User: The target is the fimbrial chaperone StbB from Salmonella enterica: MPQDRESVFWFNVLQVPPTNIGSDSGQNKMLVMLRSRIKLFYRPDGLGKPDNLAKKLQIKTVNDGSGKSGIVIVNSQPWFASLSNLNVKANGASYNLDADMIAPFSSQTWWLPGKRSLKSFSGTVTVTLVNDLGARISESYDVPHH
The starting design is this minibinder: DNYYRIFYLTIDGREIKIIVLLDKDGRLVRLIIEVDGRIIIVDLSPYPDDDDDEFRVIIPLKDGSKLIIVIEKN

Backbone model:
Amino acid sequence: MPQDRESVFWFNVLQVPPTNIGSDSGQNKMLVMLRSRIKLFYRPDGLGKPDNLAKKLQIKTVNDGSGKSGIVIVNSQPWFASLSNLNVKANGASYNLDADMIAPFSSQTWWLPGKRSLKSFSGTVTVTLVNDLGARISESYDVPHH
Amino acid sequence: DNYYRIFYLTIDGREIKIIVLLDKDGRLVRLIIEVDGRIIIVDLSPYPDDDDDEFRVIIPLKDGSKLIIVIEKN
């Protein structure tokens, strides 16, 4: 495993109910599944613990050439940035975007929903991260940077 | 009856065994982690406090590395 960054592993836990021949014999292609997901982060020795990870993100605005607007969040640190919430307030509207983790030394793009593109994208991005203790840490960023 | 699933993971030659105990409704009840000759048991029994969307445990390893195990509550 790389020693300069965290790695992540996923375990999907599936419970498939027993296939019963009785009333369910005509539905053998349809399965009811119970799913749980477990994440495992591996942190090599020498990385230390995250220090103000939420404050050290870089947030940029983007447009896709068709006028669709979004944000890019850049994680330049060796730890996963585990987002639990992502809110964008722009030009009088508020957007709650699907939170997702950002890998070490990586970036991720979120596009704003809607039929209208913002001609001038200005607003506030609030990120909420989950730290090693499970606490939520929020930081707000003005975009574009003022 | 409860159900269990067993996962094996190898990281840099280290064997990690994870046993997941589920109740009859498919809820996670217990996590058993075997690593570095140790057995760590984490009870996930349902308690009334559901403010958190996830459960986290930190397991220091003998070489100074760490495992951080995260279970999302559904």
């Amino acid at each position: 495993m790389p020693q300069d960054r965290e790695s992540v592993f996923w375990f999907n836990v599936l419970q498939v109910p027993p296939t019963n021949i009785g009333s369910d014999s005509g539905q053998n292609k349809m399965l009811v599944m119970l799913r749980s997901r477990i994440k495992l982060f591996y942190r090599p020795d020498g990385l230390g613990k995250p220090d103000n990870l939420a404050k050290k993100l870089q947030i940029k605005t983007v447009n896709d050439g068709s006028g669709k607007s979004g944000i890019v969040i850049v994680n330049s640190q060796p730890w996963f940035a585990s987002l639990s919430n992502l809110n964008v307030k722009a030009n009088g509207a508020s957007y709650n975007l699907d939170a997702d983790m950002i890998a070490p030394f990586s970036s991720q793009t979120w596009w704003l929903p809607g039929k209208r593109s913002l001609k001038s994208f200005s607003g506030t991005v609030t990120v909420t991260l989950v730290n090693d203790l499970g606490a939520r840490i929020s930081e707000s960023y003005d975009v574009p940077h003022h | 009856d409860n159900y269990y699933r067993i996962f094996y993971l190898t990281i840099d030659g280290r064997e990690i065994k994870i046993i997941v105990l589920l109740d009859k409704d498919g809820r996670l009840v217990r996590l058993i982690i075997e690593v570095d000759g140790r057995i760590i048991i984490v009870d996930l029994s349902p308690y009334p406090d559901d403010d958190d969307d996830e459960f986290r445990v930190i397991i220091p390893l003998k070489d100074g590395s760490k495992l951080i195990i995260v279970i999302e509550k559904n």
How does it sit?

Advisor: All structures and outcomes here are computed, with none measured experimentally. The binder's sixth strand pairs with a target strand through backbone hydrogen bonds to Lys39, Phe41 and Arg43. Hydrophobic side chains from its first, second and sixth strands cover the target's Phe9, Phe11, Val13, Ile38, Leu40 and Tyr42, with polar contacts around the edges.

User: Ile11, in the binder's first strand, packs against the target's Phe9 and Tyr42. Is I11F likely to hurt the interaction?

Advisor: No, it probably stays the same. The new ring keeps those partners and reaches the target's Met1, while the binder's Asp12 loses its hydrogen bond to target Gln3. There seems to be room for a larger residue but little reward, so the start remains the running best.

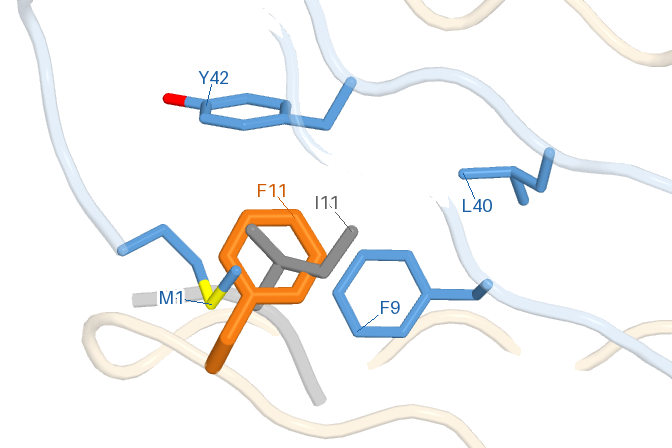
I11F beside the target's Met1, Phe9, Leu40 and Tyr42, with the old side chain gray, the new one orange and target residues blue. Only one of the repeated predictions is pictured each time, with dashes for its possible hydrogen bonds; the discussion ignores those that don't recur across predictions.

User: Lys66, in the sixth strand, pairs through its backbone with the target's Arg43. Does K66Y give better affinity than the running best?

Advisor: No, predicted affinity is far poorer. Tyrosine keeps the backbone bond and adds packing against Arg43, so the contacts don't explain the loss.

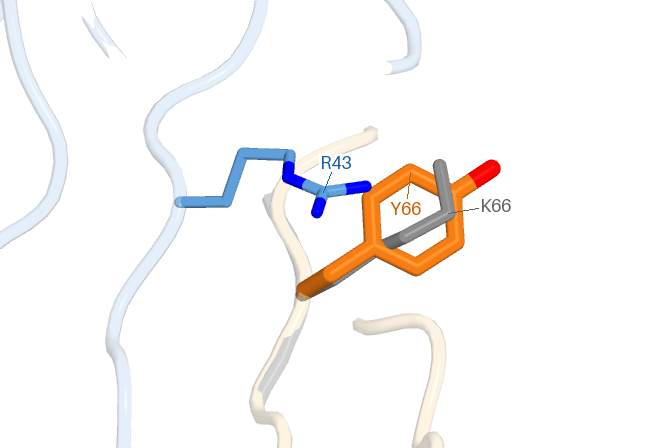
K66Y next to the target's Arg43.

User: The binder's Leu67 rests on the target's Leu40 and Tyr42. Assess whether L67E is likely to gain or lose affinity.

Advisor: Likely to lose a great deal, and no reliable bound arrangement emerges. Glutamate would probably have to shed its water to sit against a hydrophobic surface that offers little in return.

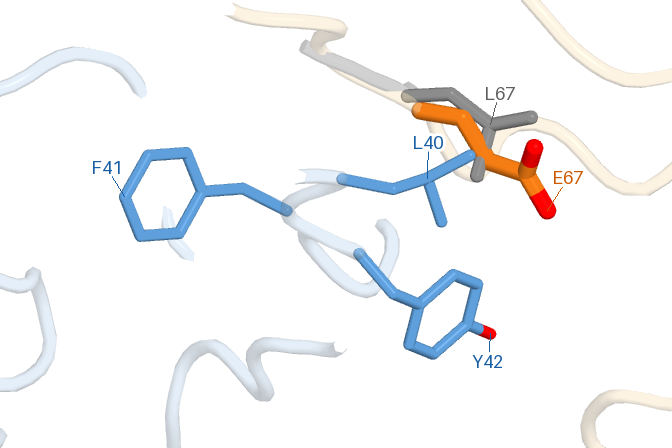
L67E with the target's Leu40, Phe41 and Tyr42.

User: Back at Lys66 and its backbone bond to the target's Arg43, how would you describe the impact of K66T on binding?

Advisor: Positive, most likely, and this becomes the running best. The backbone bond stays, although the binder's Glu72 loses its salt bridge to target Arg37. No new contact explains the gain. Threonine favors strands and may steady the pairing. Removing a positive charge near Arg43 cannot be the whole reason, since tyrosine does that too.

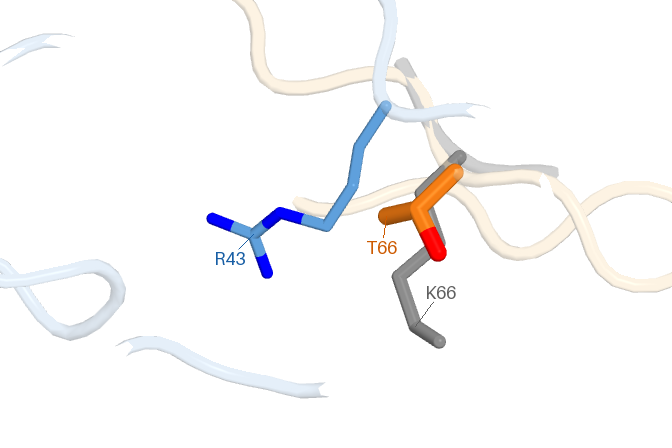
K66T next to the target's Arg43.

User: Asp53, in a binder loop, forms a salt bridge with the target's Arg136. Is D53K likely to weaken the interaction?

Advisor: No, predicted binding is about the same. Lysine finds no lasting partner, so the bridge appears dispensable, perhaps because water competes well for charges on a loop. The running best is unchanged.

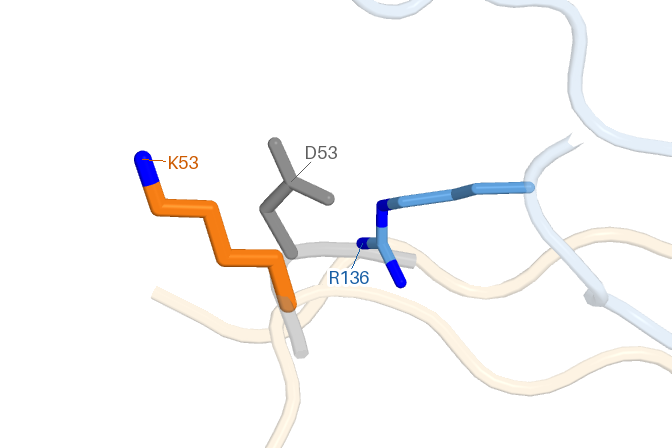
D53K near the target's Arg136.

User: Arg5 grazes the target's Val13 and Leu14, and Leu22 packs on its Val13 and Gln15. Leu67 covers target Leu40 and Tyr42, while Ile68 pairs with target Phe41 and packs against it and Arg43. Do R5Y, L22F, L67T and I68N together improve affinity?

Advisor: No, predicted affinity is far poorer, and the binder cannot be placed with confidence. Making neighboring hydrophobic positions in the pairing strand polar is a plausible cause, but no mutation can be singled out.

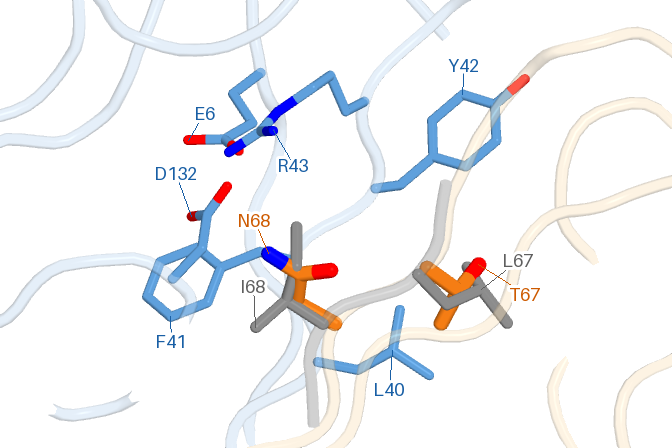
I68N and L67T among the target's Glu6, Leu40, Phe41, Tyr42, Arg43 and Asp132.

User: Take Ile68 alone, lying against the target's Phe41 and Arg43. Is I68W likely to gain or lose affinity?

Advisor: Likely to lose heavily. The binder shifts, and Trp68 now pairs with the target's Leu14 and packs on Leu14 and Val16. Binder contacts with target Lys39, Val130 and Asp132 disappear. The large indole probably fits the original site less well than isoleucine.

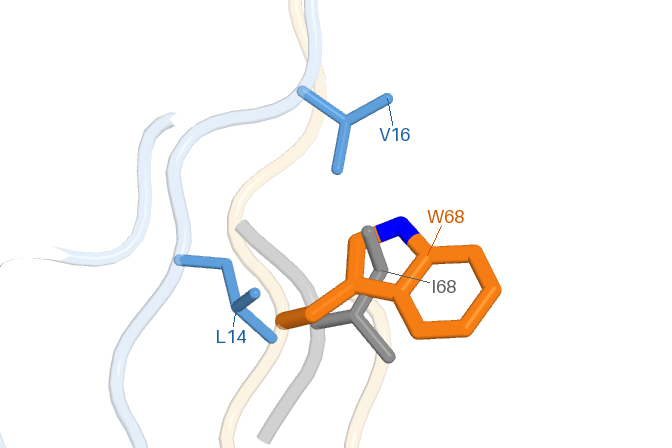
I68W by the target's Leu14 and Val16, with the earlier binder superimposed on this design's pose.

User: Arg5 brushes the target's Val13 and Leu14, Ile11 packs on its Phe9 and Tyr42, Arg56 lies on its Val130, and Asn74 just reaches its Arg35. What is the impact of R5Y, I11Y, R56S and N74E together?

Advisor: Strongly negative, most likely, with no dependable pose. Phenylalanine is tolerated at position 11, so ring size alone seems an unlikely cause. The tyrosine's hydroxyl or any of the other mutations could be responsible.

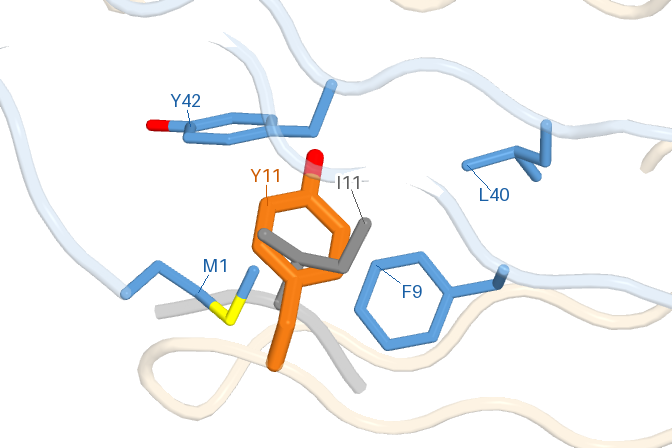
I11Y with the target's Met1, Phe9, Leu40 and Tyr42.

User: Ile68 packs on the target's Phe41 and Arg43. Is I68Q likely to hurt?

Advisor: Yes, it likely does. Glutamine preserves the backbone bond to Phe41 but no longer packs against either residue. Together with the tryptophan result, this suggests a preference for a compact hydrophobic side chain.

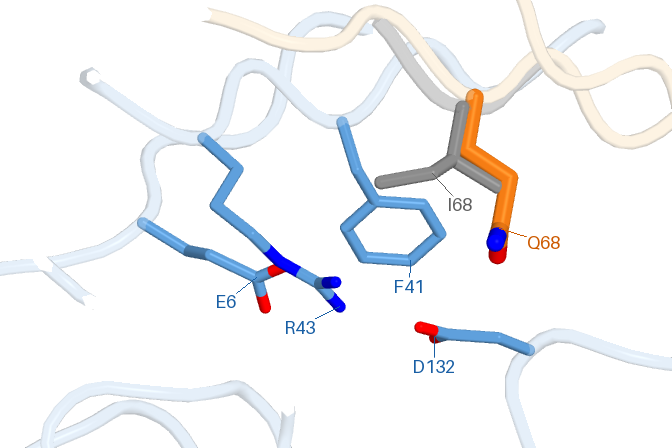
I68Q among the target's Glu6, Phe41, Arg43 and Asp132.

User: In the running best, Asp1 has no steady partner, Tyr3 packs on target Pro18, Asp53 bridges to target Arg136, and Ser65 sits against target Tyr42 and Pro44. Do D1E, Y3R, D53L and S65D give better affinity?

Advisor: No, predicted affinity is poorer. Glu1 and Leu53 hold no steady contacts, and Arg3 only grazes the target's Val16. Asp65 keeps its packing and gains hydrogen bonds to the target's Tyr42 and Asp45 backbone, but the binder's Asp12 loses its own bond to Tyr42. The aspartates may compete for that tyrosine, though the mutations' effects cannot be separated.

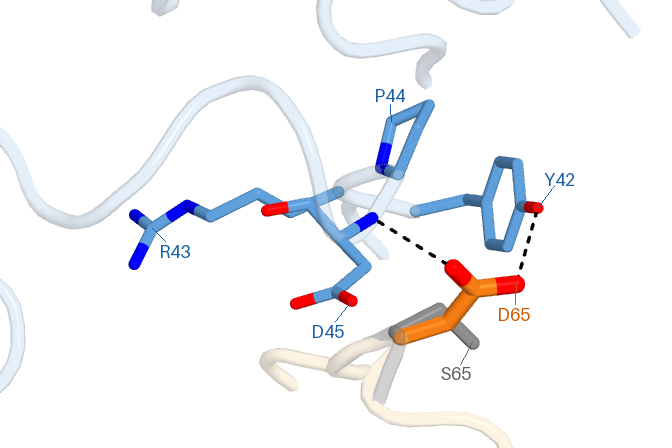
S65D with the target's Tyr42, Arg43, Pro44 and Asp45.

User: Returning to Leu67, on the target's Leu40 and Tyr42, assess whether L67Q gains or loses affinity.

Advisor: It is likely to lose a lot, with no trustworthy pose. Glutamine is uncharged yet shares glutamate's fate, suggesting that the trouble is replacing hydrophobic packing with a polar group.

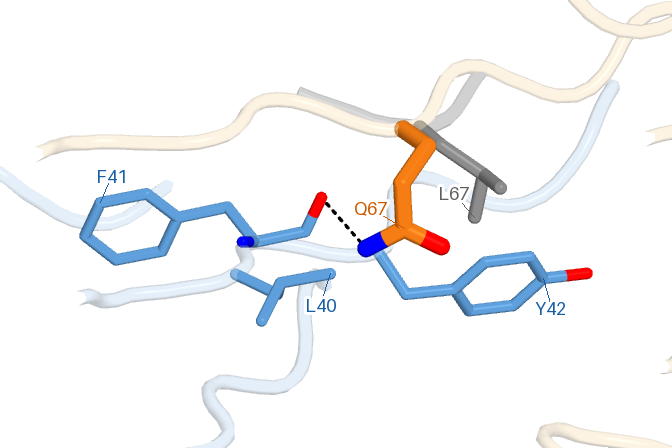
L67Q with the target's Leu40, Phe41 and Tyr42.

User: Lys24 skims the target's Pro17 and Pro18, Arg56 packs on its Val130, and Asn74 brushes its Arg35. Glu72 pairs with the backbone of target Arg37 and forms a salt bridge to target Lys39. How do K24Y, R56L, E72L and N74H affect binding?

Advisor: Very negatively, most likely, and the bound arrangement becomes uncertain. Leucine at 72 cannot complement that basic stretch of the target, which may contribute, but nothing isolates it.

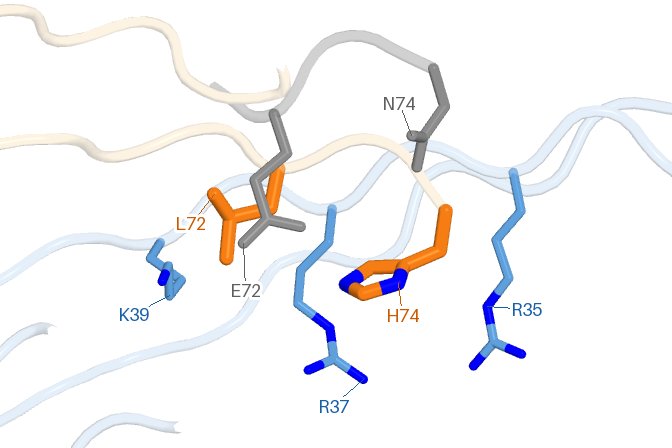
E72L and N74H near the target's Arg35, Arg37 and Lys39, with the variant overlaid on the earlier design's pose.

User: Leu9, in the binder's first strand, nestles against the target's Phe9, Phe11 and Leu40. Is L9W likely to hurt?

Advisor: Yes, weaker binding is predicted. Tryptophan still touches the phenylalanines but loses Leu40, and the binder's Leu67 comes away from target Tyr42. The extra bulk probably disturbs the close fit around it.

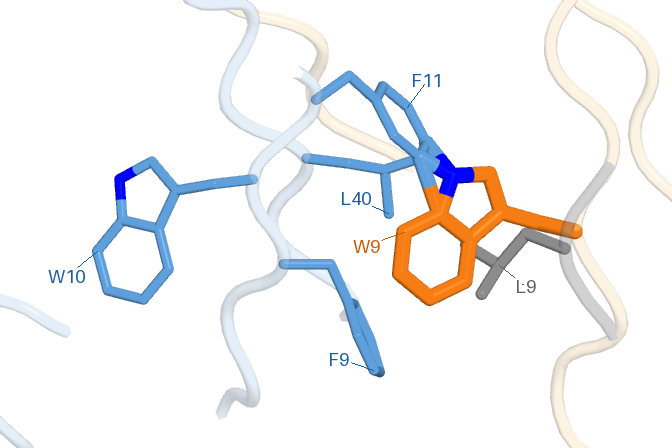
L9W among the target's Phe9, Trp10, Phe11 and Leu40.

User: Lys73, at the end of the sixth strand, has no lasting target contact. Does K73N give better affinity than the running best?

Advisor: Yes, predicted affinity is better, and K73N joins K66T in the running best. Asparagine hydrogen-bonds to the target's Ser36, and the binder's Lys24 gains a backbone hydrogen bond with target Gln15. A short neutral amide may anchor this end better than a flexible lysine near the target's Arg35 and Arg37.

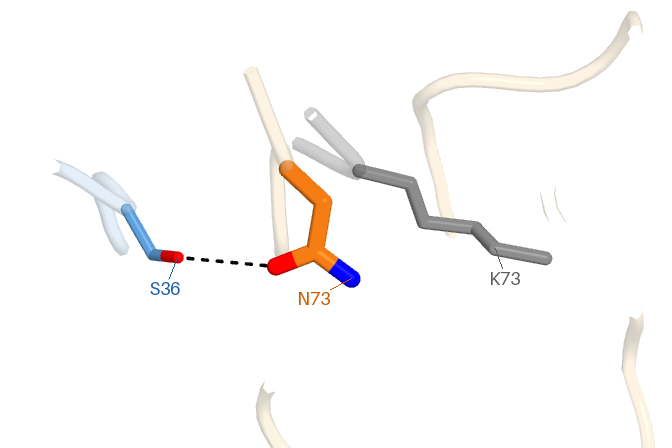
K73N beside the target's Ser36.

User: Asp12, in a binder loop, packs on the target's Met1 and hydrogen-bonds to that residue's backbone and to target Gln3 and Tyr42. Is D12S likely to gain or lose affinity?

Advisor: Likely to lose it. Serine only grazes those residues, probably being too short to bridge them. The binder's Leu9 also slips off target Leu40, and its Lys24 loses the bond to target Gln15.

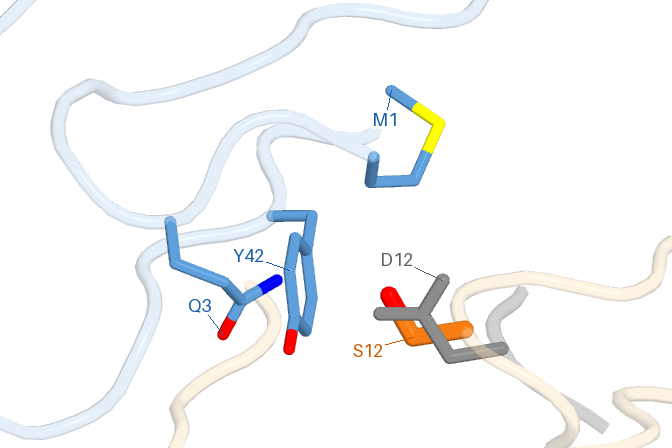
D12S with the target's Met1, Gln3 and Tyr42.

User: Val70 pairs with the backbone of the target's Lys39 and packs on Lys39 and Phe41. How would you describe the impact of V70T?

Advisor: Negligible, most likely, so it is not carried forward. The similarly shaped threonine keeps the Lys39 contacts but lets go of Phe41. The binder's Glu54 gains target Val130 and its Arg56 gains target Ser82 and Asp132, while its Lys24 loses target Gln15. These changes may offset each other.

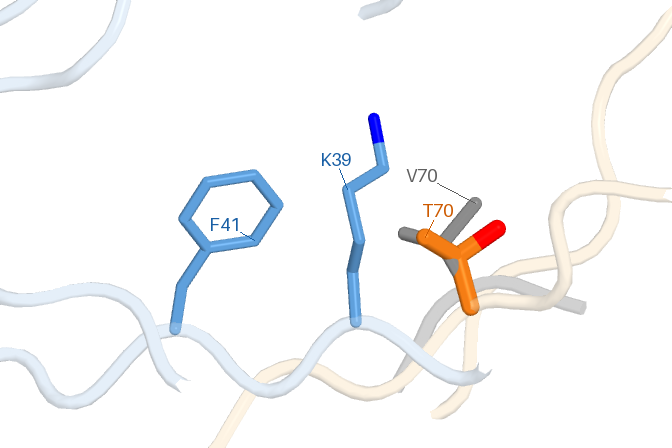
V70T against the target's Lys39 and Phe41.

User: Asp12 bonds to the target's Met1, Gln3 and Tyr42, and Ile18 packs on its Phe11. Asp53 now has no steady partner, and Ile71 lightly touches target Arg37 and Ile38. Are D12N, I18L, D53K and I71V together likely to hurt?

Advisor: No, they are predicted to help, and all four enter the running best. Asn12 retains the hydrogen bonds to Met1 and Tyr42, though not Gln3. Leu18, Lys53 and Val71 behave much like their predecessors, and the binder's Asp25 gains a backbone hydrogen bond with target Arg35. Asparagine has the reach that serine lacks, but the gain cannot be assigned to any one mutation.

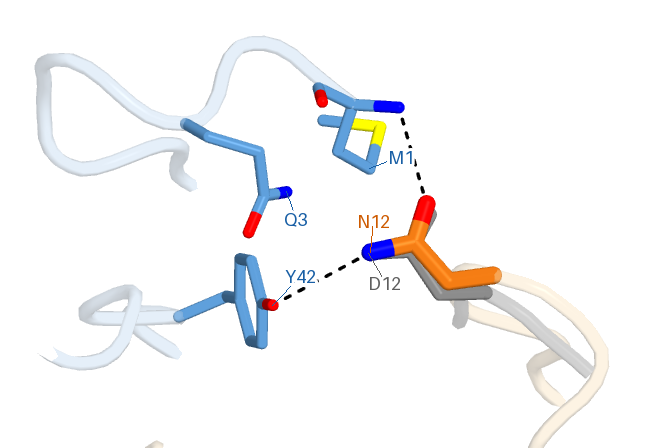
D12N with the target's Met1, Gln3 and Tyr42.

User: In this running best, Ile68 still pairs with the target's Phe41 and packs on Phe41 and Arg43. Does I68W give better affinity here?

Advisor: No, predicted affinity is again far poorer. This time tryptophan stays on Phe41 and hydrogen-bonds to target Glu6, but loses Arg43. The binder's Arg56 moves from target Val130 to Gly134. The new bond apparently cannot make up for a poorer fit.

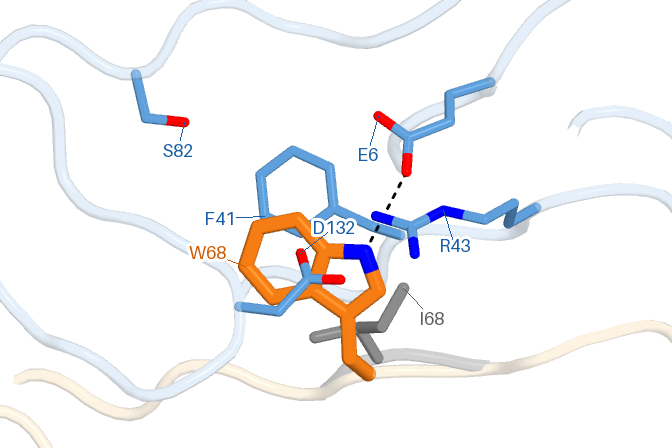
I68W among the target's Glu6, Phe41, Arg43, Ser82 and Asp132.

User: Leu18 packs on the target's Phe11 and Val20 on its Ile38. Arg56 lies on target Val130 and bonds to the target's Asn131 backbone, while Asn73 bonds to target Ser36. Assess L18E, V20F, R56E and N73D together.

Advisor: They are likely to lose much affinity. Phe20 spreads over the target's Phe11, Val13 and Ile38, and the binder's Val71 now packs on Ile38. However, Glu18 puts a charge against target Phe11, Glu56 switches to target Gly134, and Asp73 gives up Ser36, merely brushing target Arg35. Burying the glutamate and losing the Ser36 bond are plausible costs, though neither is isolated.

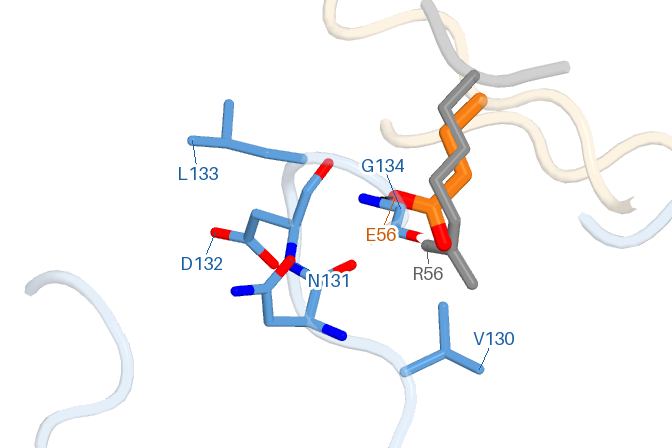
R56E beside the target's Val130, Asn131, Asp132, Leu133 and Gly134.

User: Which design is best overall?

Advisor: The one carrying D12N, I18L, D53K, K66T, I71V and K73N, which has a confidently modelled interface and is predicted to bind far better than the start: DNYYRIFYLTINGREIKLIVLLDKDGRLVRLIIEVDGRIIIVDLSPYPDDDDKEFRVIIPLKDGSTLIIVVENN

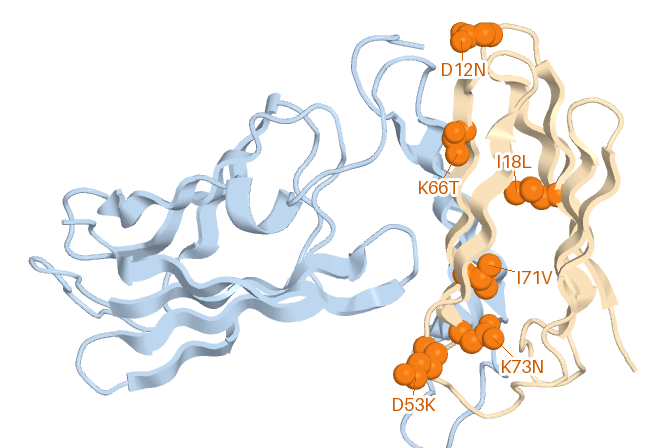
The final complex, with the target pale blue, the binder pale orange and side chains that differ from the start as orange spheres.

User: What does this target want from a binder?

Advisor: The predictions favor a strand paired along the target's Arg35 to Arg43, backed by well-fitting hydrophobic side chains. On the binder, that means leucine at 9 and 67 over the target's Phe9, Phe11, Leu40 and Tyr42, and isoleucine at 68 against its Phe41 and Arg43. Threonine is favored at 66, while 11 tolerates phenylalanine and 70 threonine.

At the edges, they favor aspartate or asparagine at 12, reaching the target's Met1 and Tyr42, and asparagine at 73 for its Ser36. The salt bridge from 53 seems optional. Binder Arg56 and Glu72 stay throughout, but neither is tested alone.

The predictions argue against polar residues at 67 and 68, tryptophan at 9 or 68, tyrosine at 66 and serine at 12. An added contact is no sure sign of improvement, and keeping the strand pairing and hydrophobic fit appears to matter more.